# Editing a nanobody against an actinomycete thioredoxin family protein

The most distinctive residue at this site is an arginine at the start of a helix, offering a charged tip, a long aliphatic stem and an accessible backbone. It belongs to a thioredoxin family protein from Actinomycetes, and the binder is a 120-residue nanobody. All structures and binding outcomes here come from computation, and none is measured in an assay.

Target sequence: MQQQTLRDLGVDPGSRVTLLQFSSAFCAPCRATRRVLAGVAAMVDGVEHLEVDAESHLDAVRALDVTGTPTTLIVAGGEVVQRAGGVPTRAQVLAAVAKTLESA

Starting nanobody: EVQLVESGGGLVQAGGSLRLSCAASGFIFSNLVVTWYRQAPGKEREWVAAILPDGYTIYADSVKGRFTISRDNSKNTVYLQMNSLKPEDTAVYYCNVFDERAYDDEPDYWGQGTQVTVSS

Backbone model:
Amino acid sequence: MQQQTLRDLGVDPGSRVTLLQFSSAFCAPCRATRRVLAGVAAMVDGVEHLEVDAESHLDAVRALDVTGTPTTLIVAGGEVVQRAGGVPTRAQVLAAVAKTLESA
Amino acid sequence: EVQLVESGGGLVQAGGSLRLSCAASGFIFSNLVVTWYRQAPGKEREWVAAILPDGYTIYADSVKGRFTISRDNSKNTVYLQMNSLKPEDTAVYYCNVFDERAYDDEPDYWGQGTQVTVSS
Repeated sequence: MQQQTLRDLGVDPGSRVTLLQFSSAFCAPCRATRRVLAGVAAMVDGVEHLEVDAESHLDAVRALDVTGTPTTLIVAGGEVVQRAGGVPTRAQVLAAVAKTLESA
Repeated sequence: EVQLVESGGGLVQAGGSLRLSCAASGFIFSNLVVTWYRQAPGKEREWVAAILPDGYTIYADSVKGRFTISRDNSKNTVYLQMNSLKPEDTAVYYCNVFDERAYDDEPDYWGQGTQVTVSS
């Protein structure tokens, strides 16, 4: 079940929004994504950034249907509410957070 | 040459209102994410609110319901309407911008700040 998988990965049920990043080793786009997501999480209260190594969490990769790295999942209320592959811009992440917070 | 100029700060009694402005020049303003930060003496700079090019807004919990961020692209200006002001809102308020296409490797730009003082 999606909620249990998210909890097992360490998604904090107290966070209003989690930016859940799947990464792999030797991945320059993953490093760029990490910096963008961390920056937004530091800006907006109640937003956490959680990075997961895809190669050591294959059960979660399958359960959440992650098809590549970097992949960003927007998690709220124990559910994935949005996802995107590739390196996002800072504005894209802020927009997703804003939309998610409005729906809460 | 790019420039950000904040204005509208001042001294106000608790419960009062102020409107801050951030005027930008040298940018493609319609592409900017505009953010307000504030810094009280002896404290770290804290994020207050942001407005995206498409109009989405986000607020810090401490100001939600009291502050409204808005933009007027025809004037290259962002506003922060601050209502129901409290002494803890006292700070220097800074305007920050970055382009909507920016990743982590492109610069932000900052204004000089405008002082807001809320007396009890």

Numbering is sequential along each chain, with no antibody scheme.

That arginine is target R90. At the start, binder F98 packs against it, D108 forms a salt bridge with it, and A102 hydrogen-bonds to it backbone to backbone. Binder Y103 lies on the preceding target loop, V87 to T89, while D104 pairs with target R35. Binder V33, L52, Y56 and I58 cover the target helix from A91 to A98. In the framework, W47 meets target M43 and V44, and D61 pairs with target R16.

## V33→L/R101→N/A102→Y

Applied to the starting binder, V33→L/R101→N/A102→Y yields a much looser predicted binder, with no reliable pose. V33 originally rests on target A91, and R101 only grazes target T89. Leucine at 33 or tyrosine at 102 may crowd a close fit.

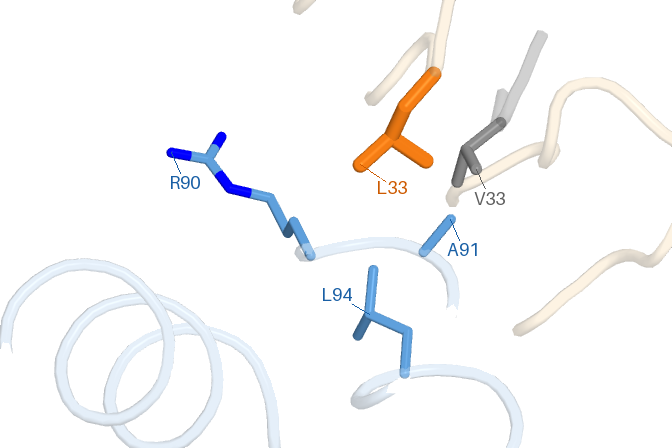
V33→L near target R90, A91 and L94, with the old side chain gray, the new one orange and target residues blue. Only one of the repeated predictions is pictured each time, with dashes for its possible hydrogen bonds; the discussion ignores those that don't recur across predictions.

## Y56→Q/D104→L

After Y56→Q/D104→L, the binder shows a predicted loss in affinity. Q56 gives up the tyrosine's packing on target A98. Leucine cannot keep the salt bridge to target R35, and in a shifted pose it sits among target T72, I74, A84, Q92 and V93. The backbone bonds to target T89 and R90 disappear, which the new packing apparently cannot repay.

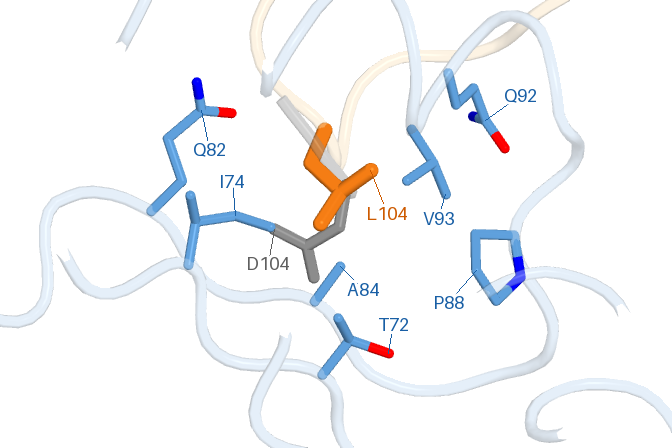
D104→L near target T72, I74 and V93, with the old binder laid onto the new pose.

## Y56→R/A102→R/D104→M

Relative to the start, Y56→R/A102→R/D104→M greatly weakens the predicted association and leaves the docking uncertain. The edits remove the acid paired with target R35 and add positive charge against an arginine-bearing site, so repulsion is plausible.

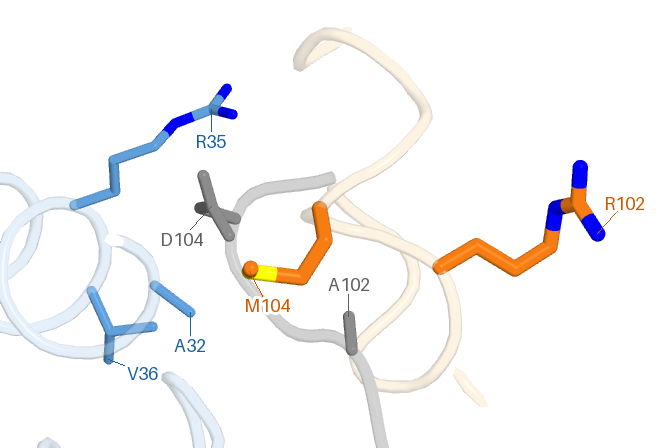
D104→M and A102→R with target A32, R35 and V36.

## V33→F/D108→Q

The binder is altered by V33→F/D108→Q, and its predicted grip loosens sharply. No dependable pose emerges. Phenylalanine may be too large against target A91, and neutral glutamine cannot replace the salt bridge to target R90.

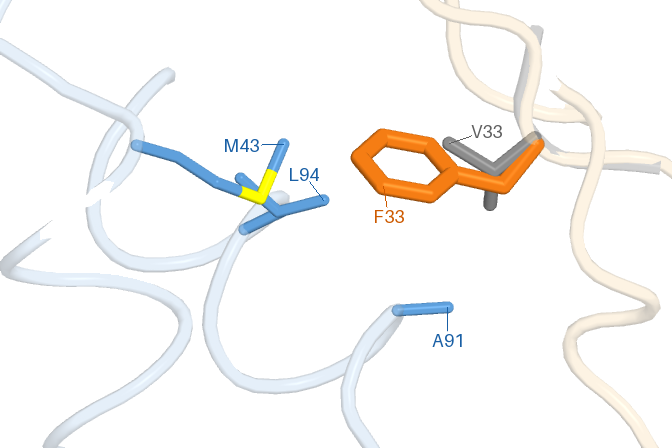
V33→F, laid onto the earlier pose, near target M43, A91 and L94.

## F98→L/Y103→A/D108→E

The CDR3 edits F98→L/Y103→A/D108→E greatly weaken predicted binding, leaving no trustworthy complex. They remove the rings covering target R90, L94 and the V87 to T89 loop, probably sacrificing buried surface. E108 keeps its charge but changes its reach.

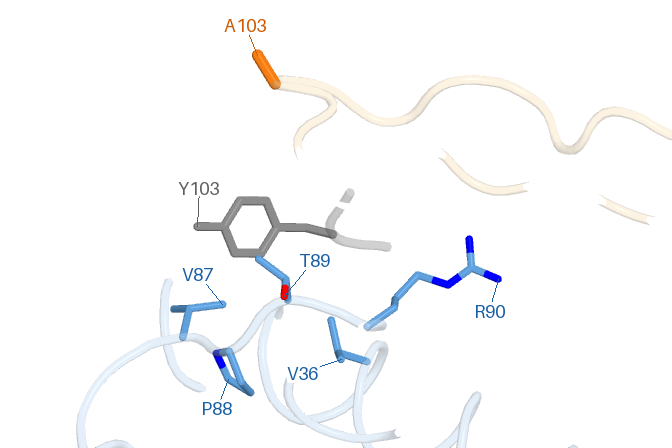
Y103→A, laid onto the earlier pose, beside target V36 and V87 to R90.

## T57→V/A102→N/D108→E

T57→V/A102→N/D108→E yields a far looser predicted binder that cannot be placed with confidence. T57 has only marginal contact with target A98, so suspicion falls more on the two positions engaging target R90, both now longer.

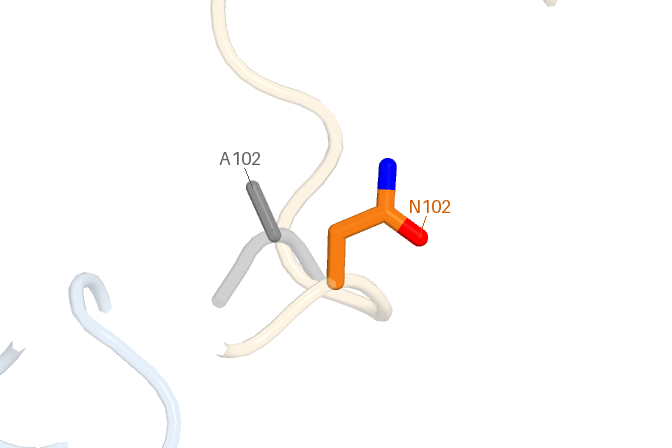
A102→N, with no target residue close enough to draw.

## Y56→N/R101→F/D108→P

After Y56→N/R101→F/D108→P, predicted affinity falls steeply and the pose is unresolved. The ring on target A98 and the acid on target R90 both go. Proline also restricts the backbone and may reshape CDR3.

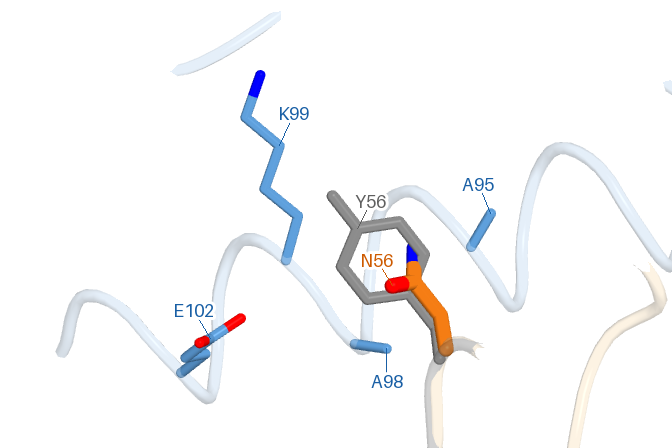
Y56→N near target A95, A98 and K99.

## Y56→I/A102→S

Relative to the start, Y56→I/A102→S strengthens the predicted association. S102 retains the backbone bond to target R90 and adds another hydrogen bond to it, while binder Y103 gains a backbone bond there too. I56 only brushes target A95, A98 and K99. A small hydroxyl-bearing side chain at 102 is the likelier explanation, though the edits are not separated. Both carry forward in the best design so far.

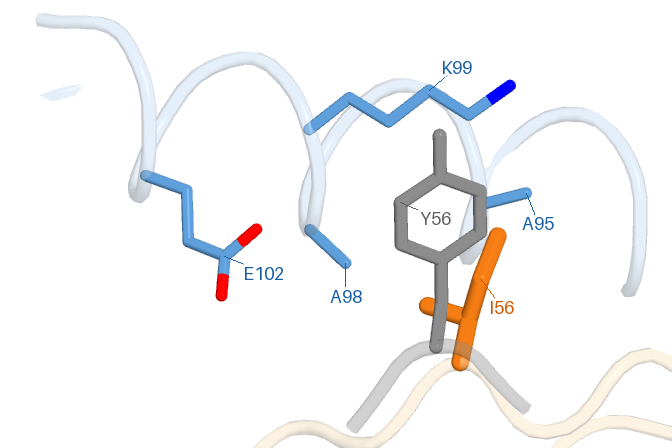
Y56→I near target A95, A98 and K99.

## L52→A/I56→T/R101→G

With L52→A/I56→T/R101→G, the predicted grip is looser than in the best design so far. Alanine no longer covers target L94 and A95, touching A91 instead, while T56 and G101 contribute little contact. The pose shifts, losing the salt bridge to target R16 and the backbone bond to target T89. Leucine's bulk may help hold the binder in register.

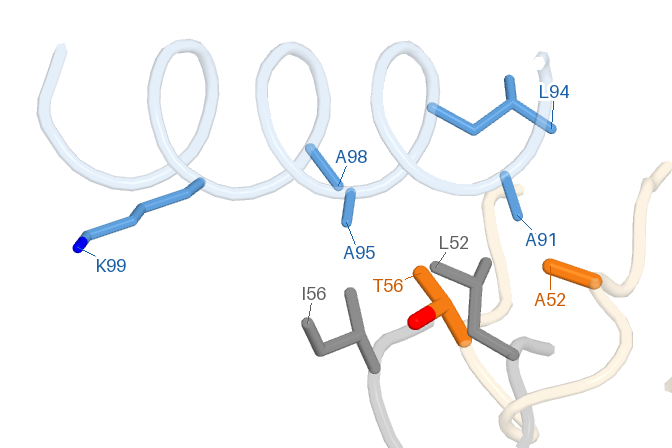
L52→A and I56→T along target A91, L94, A95 and A98.

## D104→S/D105→P

The CDR3 edits D104→S/D105→P weaken predicted binding. S104 still touches target R35 but forms no salt bridge. Position 105 has no lasting contact either way, yet binder Y103 loses its backbone bond to target R90, so proline may be disturbing the loop.

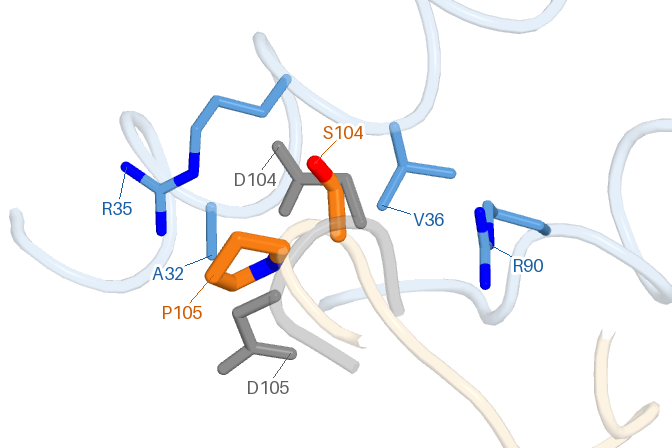
D104→S and D105→P near target R35, V36 and R90.

## F98→V/Y103→F/D104→S

F98→V/Y103→F/D104→S yields a much looser predicted binder with no settled placement. Valine offers target R90 less surface, phenylalanine drops the hydroxyl from the ring on the target loop, and serine removes the charge facing target R35. Their shares of the loss are unknown.

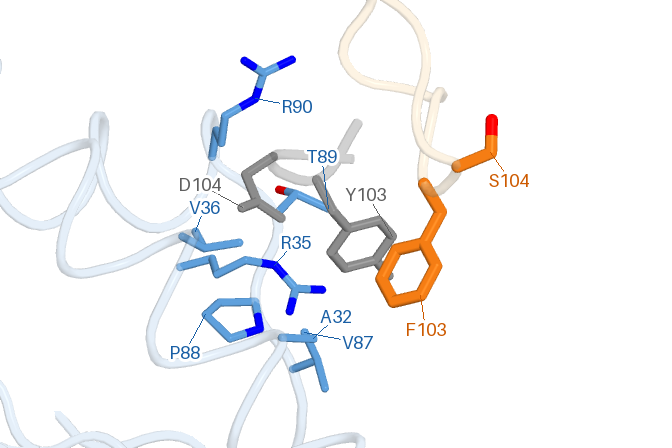
Y103→F and D104→S, laid onto the earlier pose, near target R35, V36 and V87 to R90.

## I58→L/R101→D/D104→S

After I58→L/R101→D/D104→S, the binder shows a predicted gain in affinity over the best design so far. L58 keeps target A98 but loses V44 and L94, D101 still just skims target T89, and S104 packs on target R35 and V36. These contacts hardly explain the gain, though replacing arginine with aspartate may suit the positively charged site. The salt bridge from 104 appears dispensable here. All three edits carry forward.

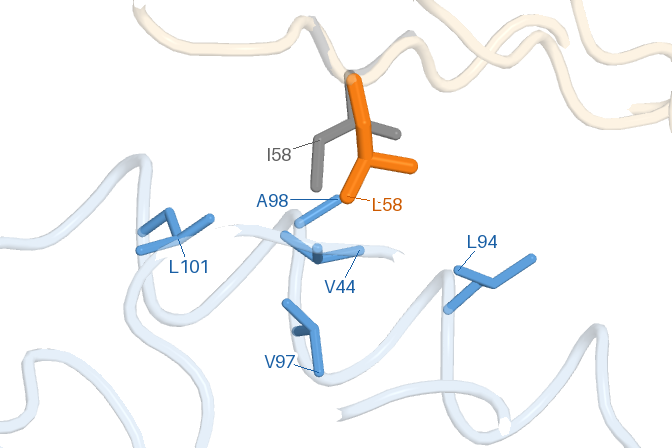
I58→L among target V44, L94, V97 and A98.

## V34→L/D105→P

Relative to the best design so far, V34→L/D105→P greatly weakens the predicted association, and no convincing pose remains. V34 has no steady contact and D105 only grazes target R35, so the cause may lie in the binder's own shape. Proline at 105 again accompanies a loss.

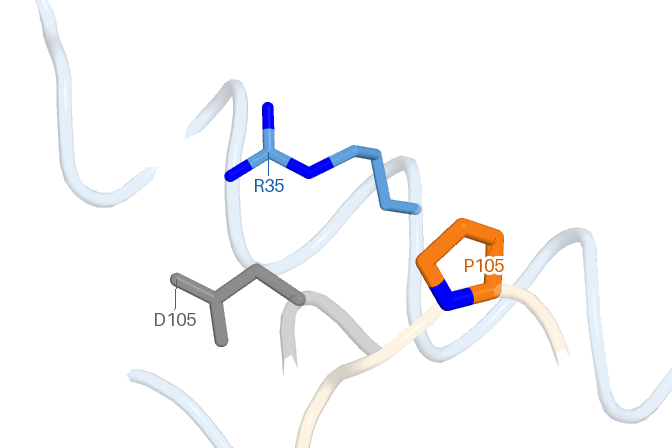
D105→P, laid onto the earlier pose, beside target R35.

## Y103→P/E106→P

The binder is altered by Y103→P/E106→P, and its predicted grip loosens drastically, with no credible docking. Both original residues make backbone hydrogen bonds to target R90, and proline has no amide hydrogen to donate. The ring covering target V36 and V87 to T89 is removed as well.

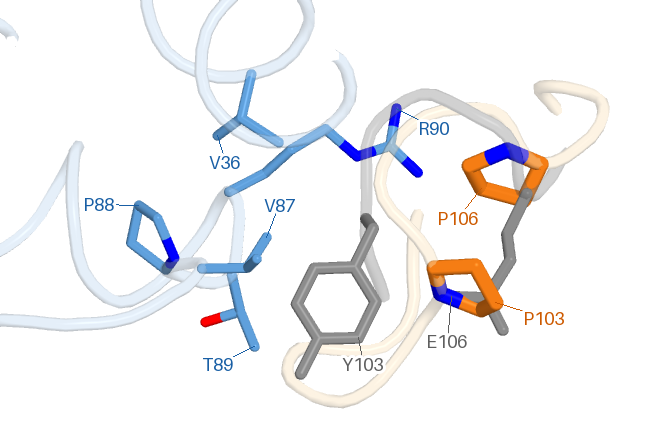
Y103→P and E106→P, laid onto the earlier pose, near target V36 and V87 to R90.

## N31→R/D54→G/P107→D

Spread across the CDRs, N31→R/D54→G/P107→D strengthens predicted binding, although none of the new residues steadily touches the target. The backbone bond to target R90 passes from binder Y103 to S104, which stops packing on target R35 and V36. Removing proline may let CDR3 settle differently, but that is inference. This becomes the best design so far.

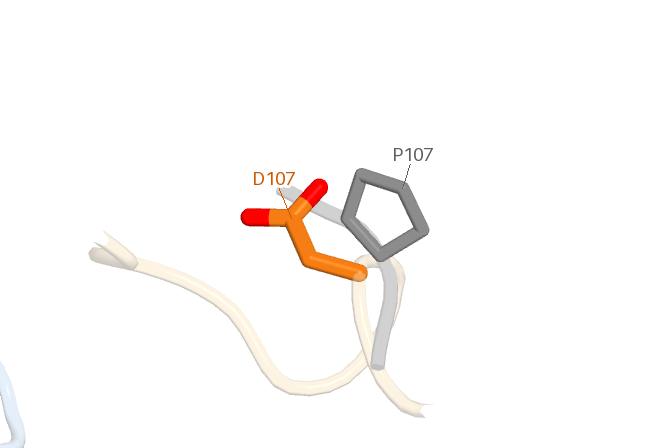
P107→D, with no target residue near enough to show.

## S102→L/Y103→R/D105→L

S102→L/Y103→R/D105→L yields a far looser predicted binder. None of the new residues holds a contact. The hydrogen bonds from binder 102 and 104 to target R90 vanish along with the tyrosine's packing, suggesting that this stretch of CDR3 has come away.

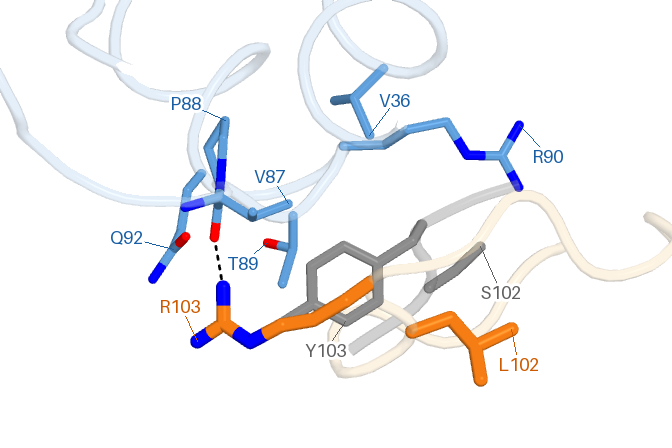
Y103→R and S102→L near target V36 and V87 to R90.

## L52→W/F98→E/S102→E

After L52→W/F98→E/S102→E, predicted affinity drops heavily. W52 still covers target L94 and A95, and E98 even forms a salt bridge with target R90. However, E102 loses the serine's bonds to that arginine, and packing on target V36 and V44 is lost elsewhere. Charge pairing seems a poor substitute for close fit.

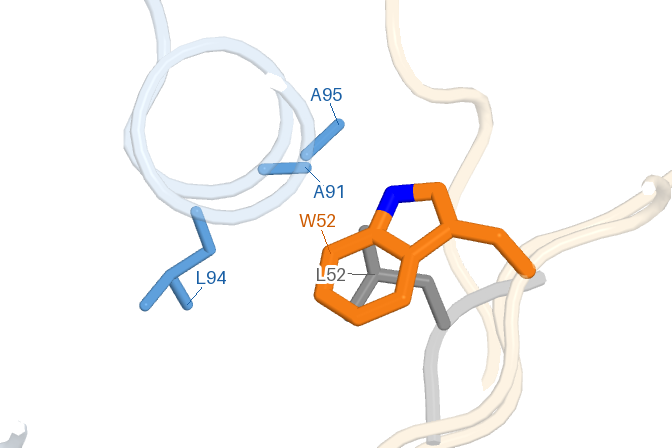
L52→W against target A91, L94 and A95.

## I56→Y/T57→L/S102→Q

Relative to the best design so far, I56→Y/T57→L/S102→Q greatly weakens the predicted association and leaves the binding mode unclear. Tyrosine at 56 is accommodated in the starting design, and T57 only brushes target A98. Glutamine replacing the serine bonded to target R90 is a likelier cause.

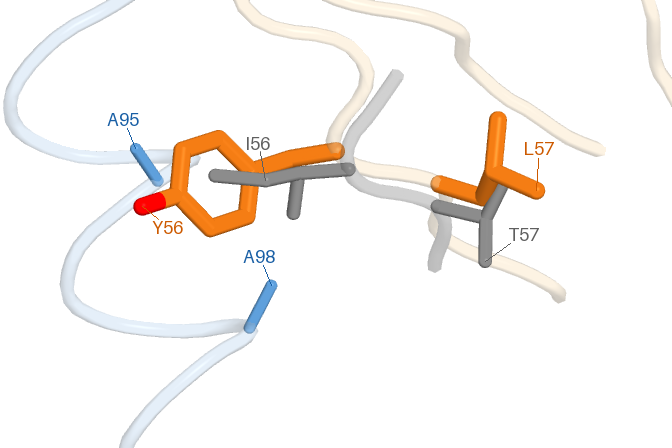
I56→Y and T57→L beside target A95 and A98.

## L52→V/Y103→H/S104→H

With L52→V/Y103→H/S104→H, the predicted grip loosens. V52 keeps target L94 but loses A95, and H103 keeps target V36 and T89 but loses V87 and P88. H104 retains the backbone bond to target R90 while trading a hydrogen bond to R35 for packing. The smaller side chains at 52 and 103 probably cover too little.

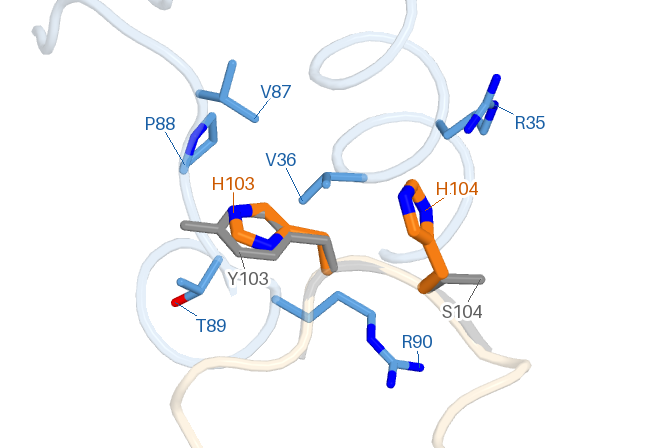
Y103→H and S104→H near target R35, V36 and V87 to R90.

## What the predictions favor

The best design overall combines Y56→I/A102→S, I58→L/R101→D/D104→S and N31→R/D54→G/P107→D. Its modelled interface is confident, and its predicted binding is far better than the start's.

Final nanobody: EVQLVESGGGLVQAGGSLRLSCAASGFIFSRLVVTWYRQAPGKEREWVAAILPGGITLYADSVKGRFTISRDNSKNTVYLQMNSLKPEDTAVYYCNVFDEDSYSDEDDYWGQGTQVTVSS

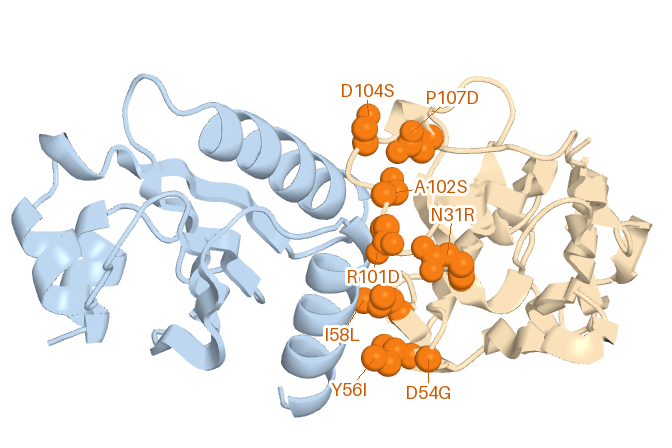
The final complex, with the target pale blue, the binder pale orange and changed side chains as orange spheres.

Because edits always come in groups, these preferences are inferred. The predictions favor surrounding target R90 with phenylalanine at binder 98, aspartate at 108, serine at 102 and backbone hydrogen bonds from 102 and 104. Binder Y103 covers target V36 and V87 to T89, and the backbone of E100 bonds to T89. Target R35 takes a hydrogen bond from binder S104 and a salt bridge from E106.

The target's A91 to A98 helix suits moderate aliphatic side chains, namely binder V33, L52 and L58. Framework W47 on target M43 and V44, and D61 paired with target R16, complete the interface.

The predictions argue against anything larger than serine at binder 102, extra bulk at 33, smaller residues at 52, replacing F98, Y103 or D108, and introducing proline at 103, 105, 106 or 108.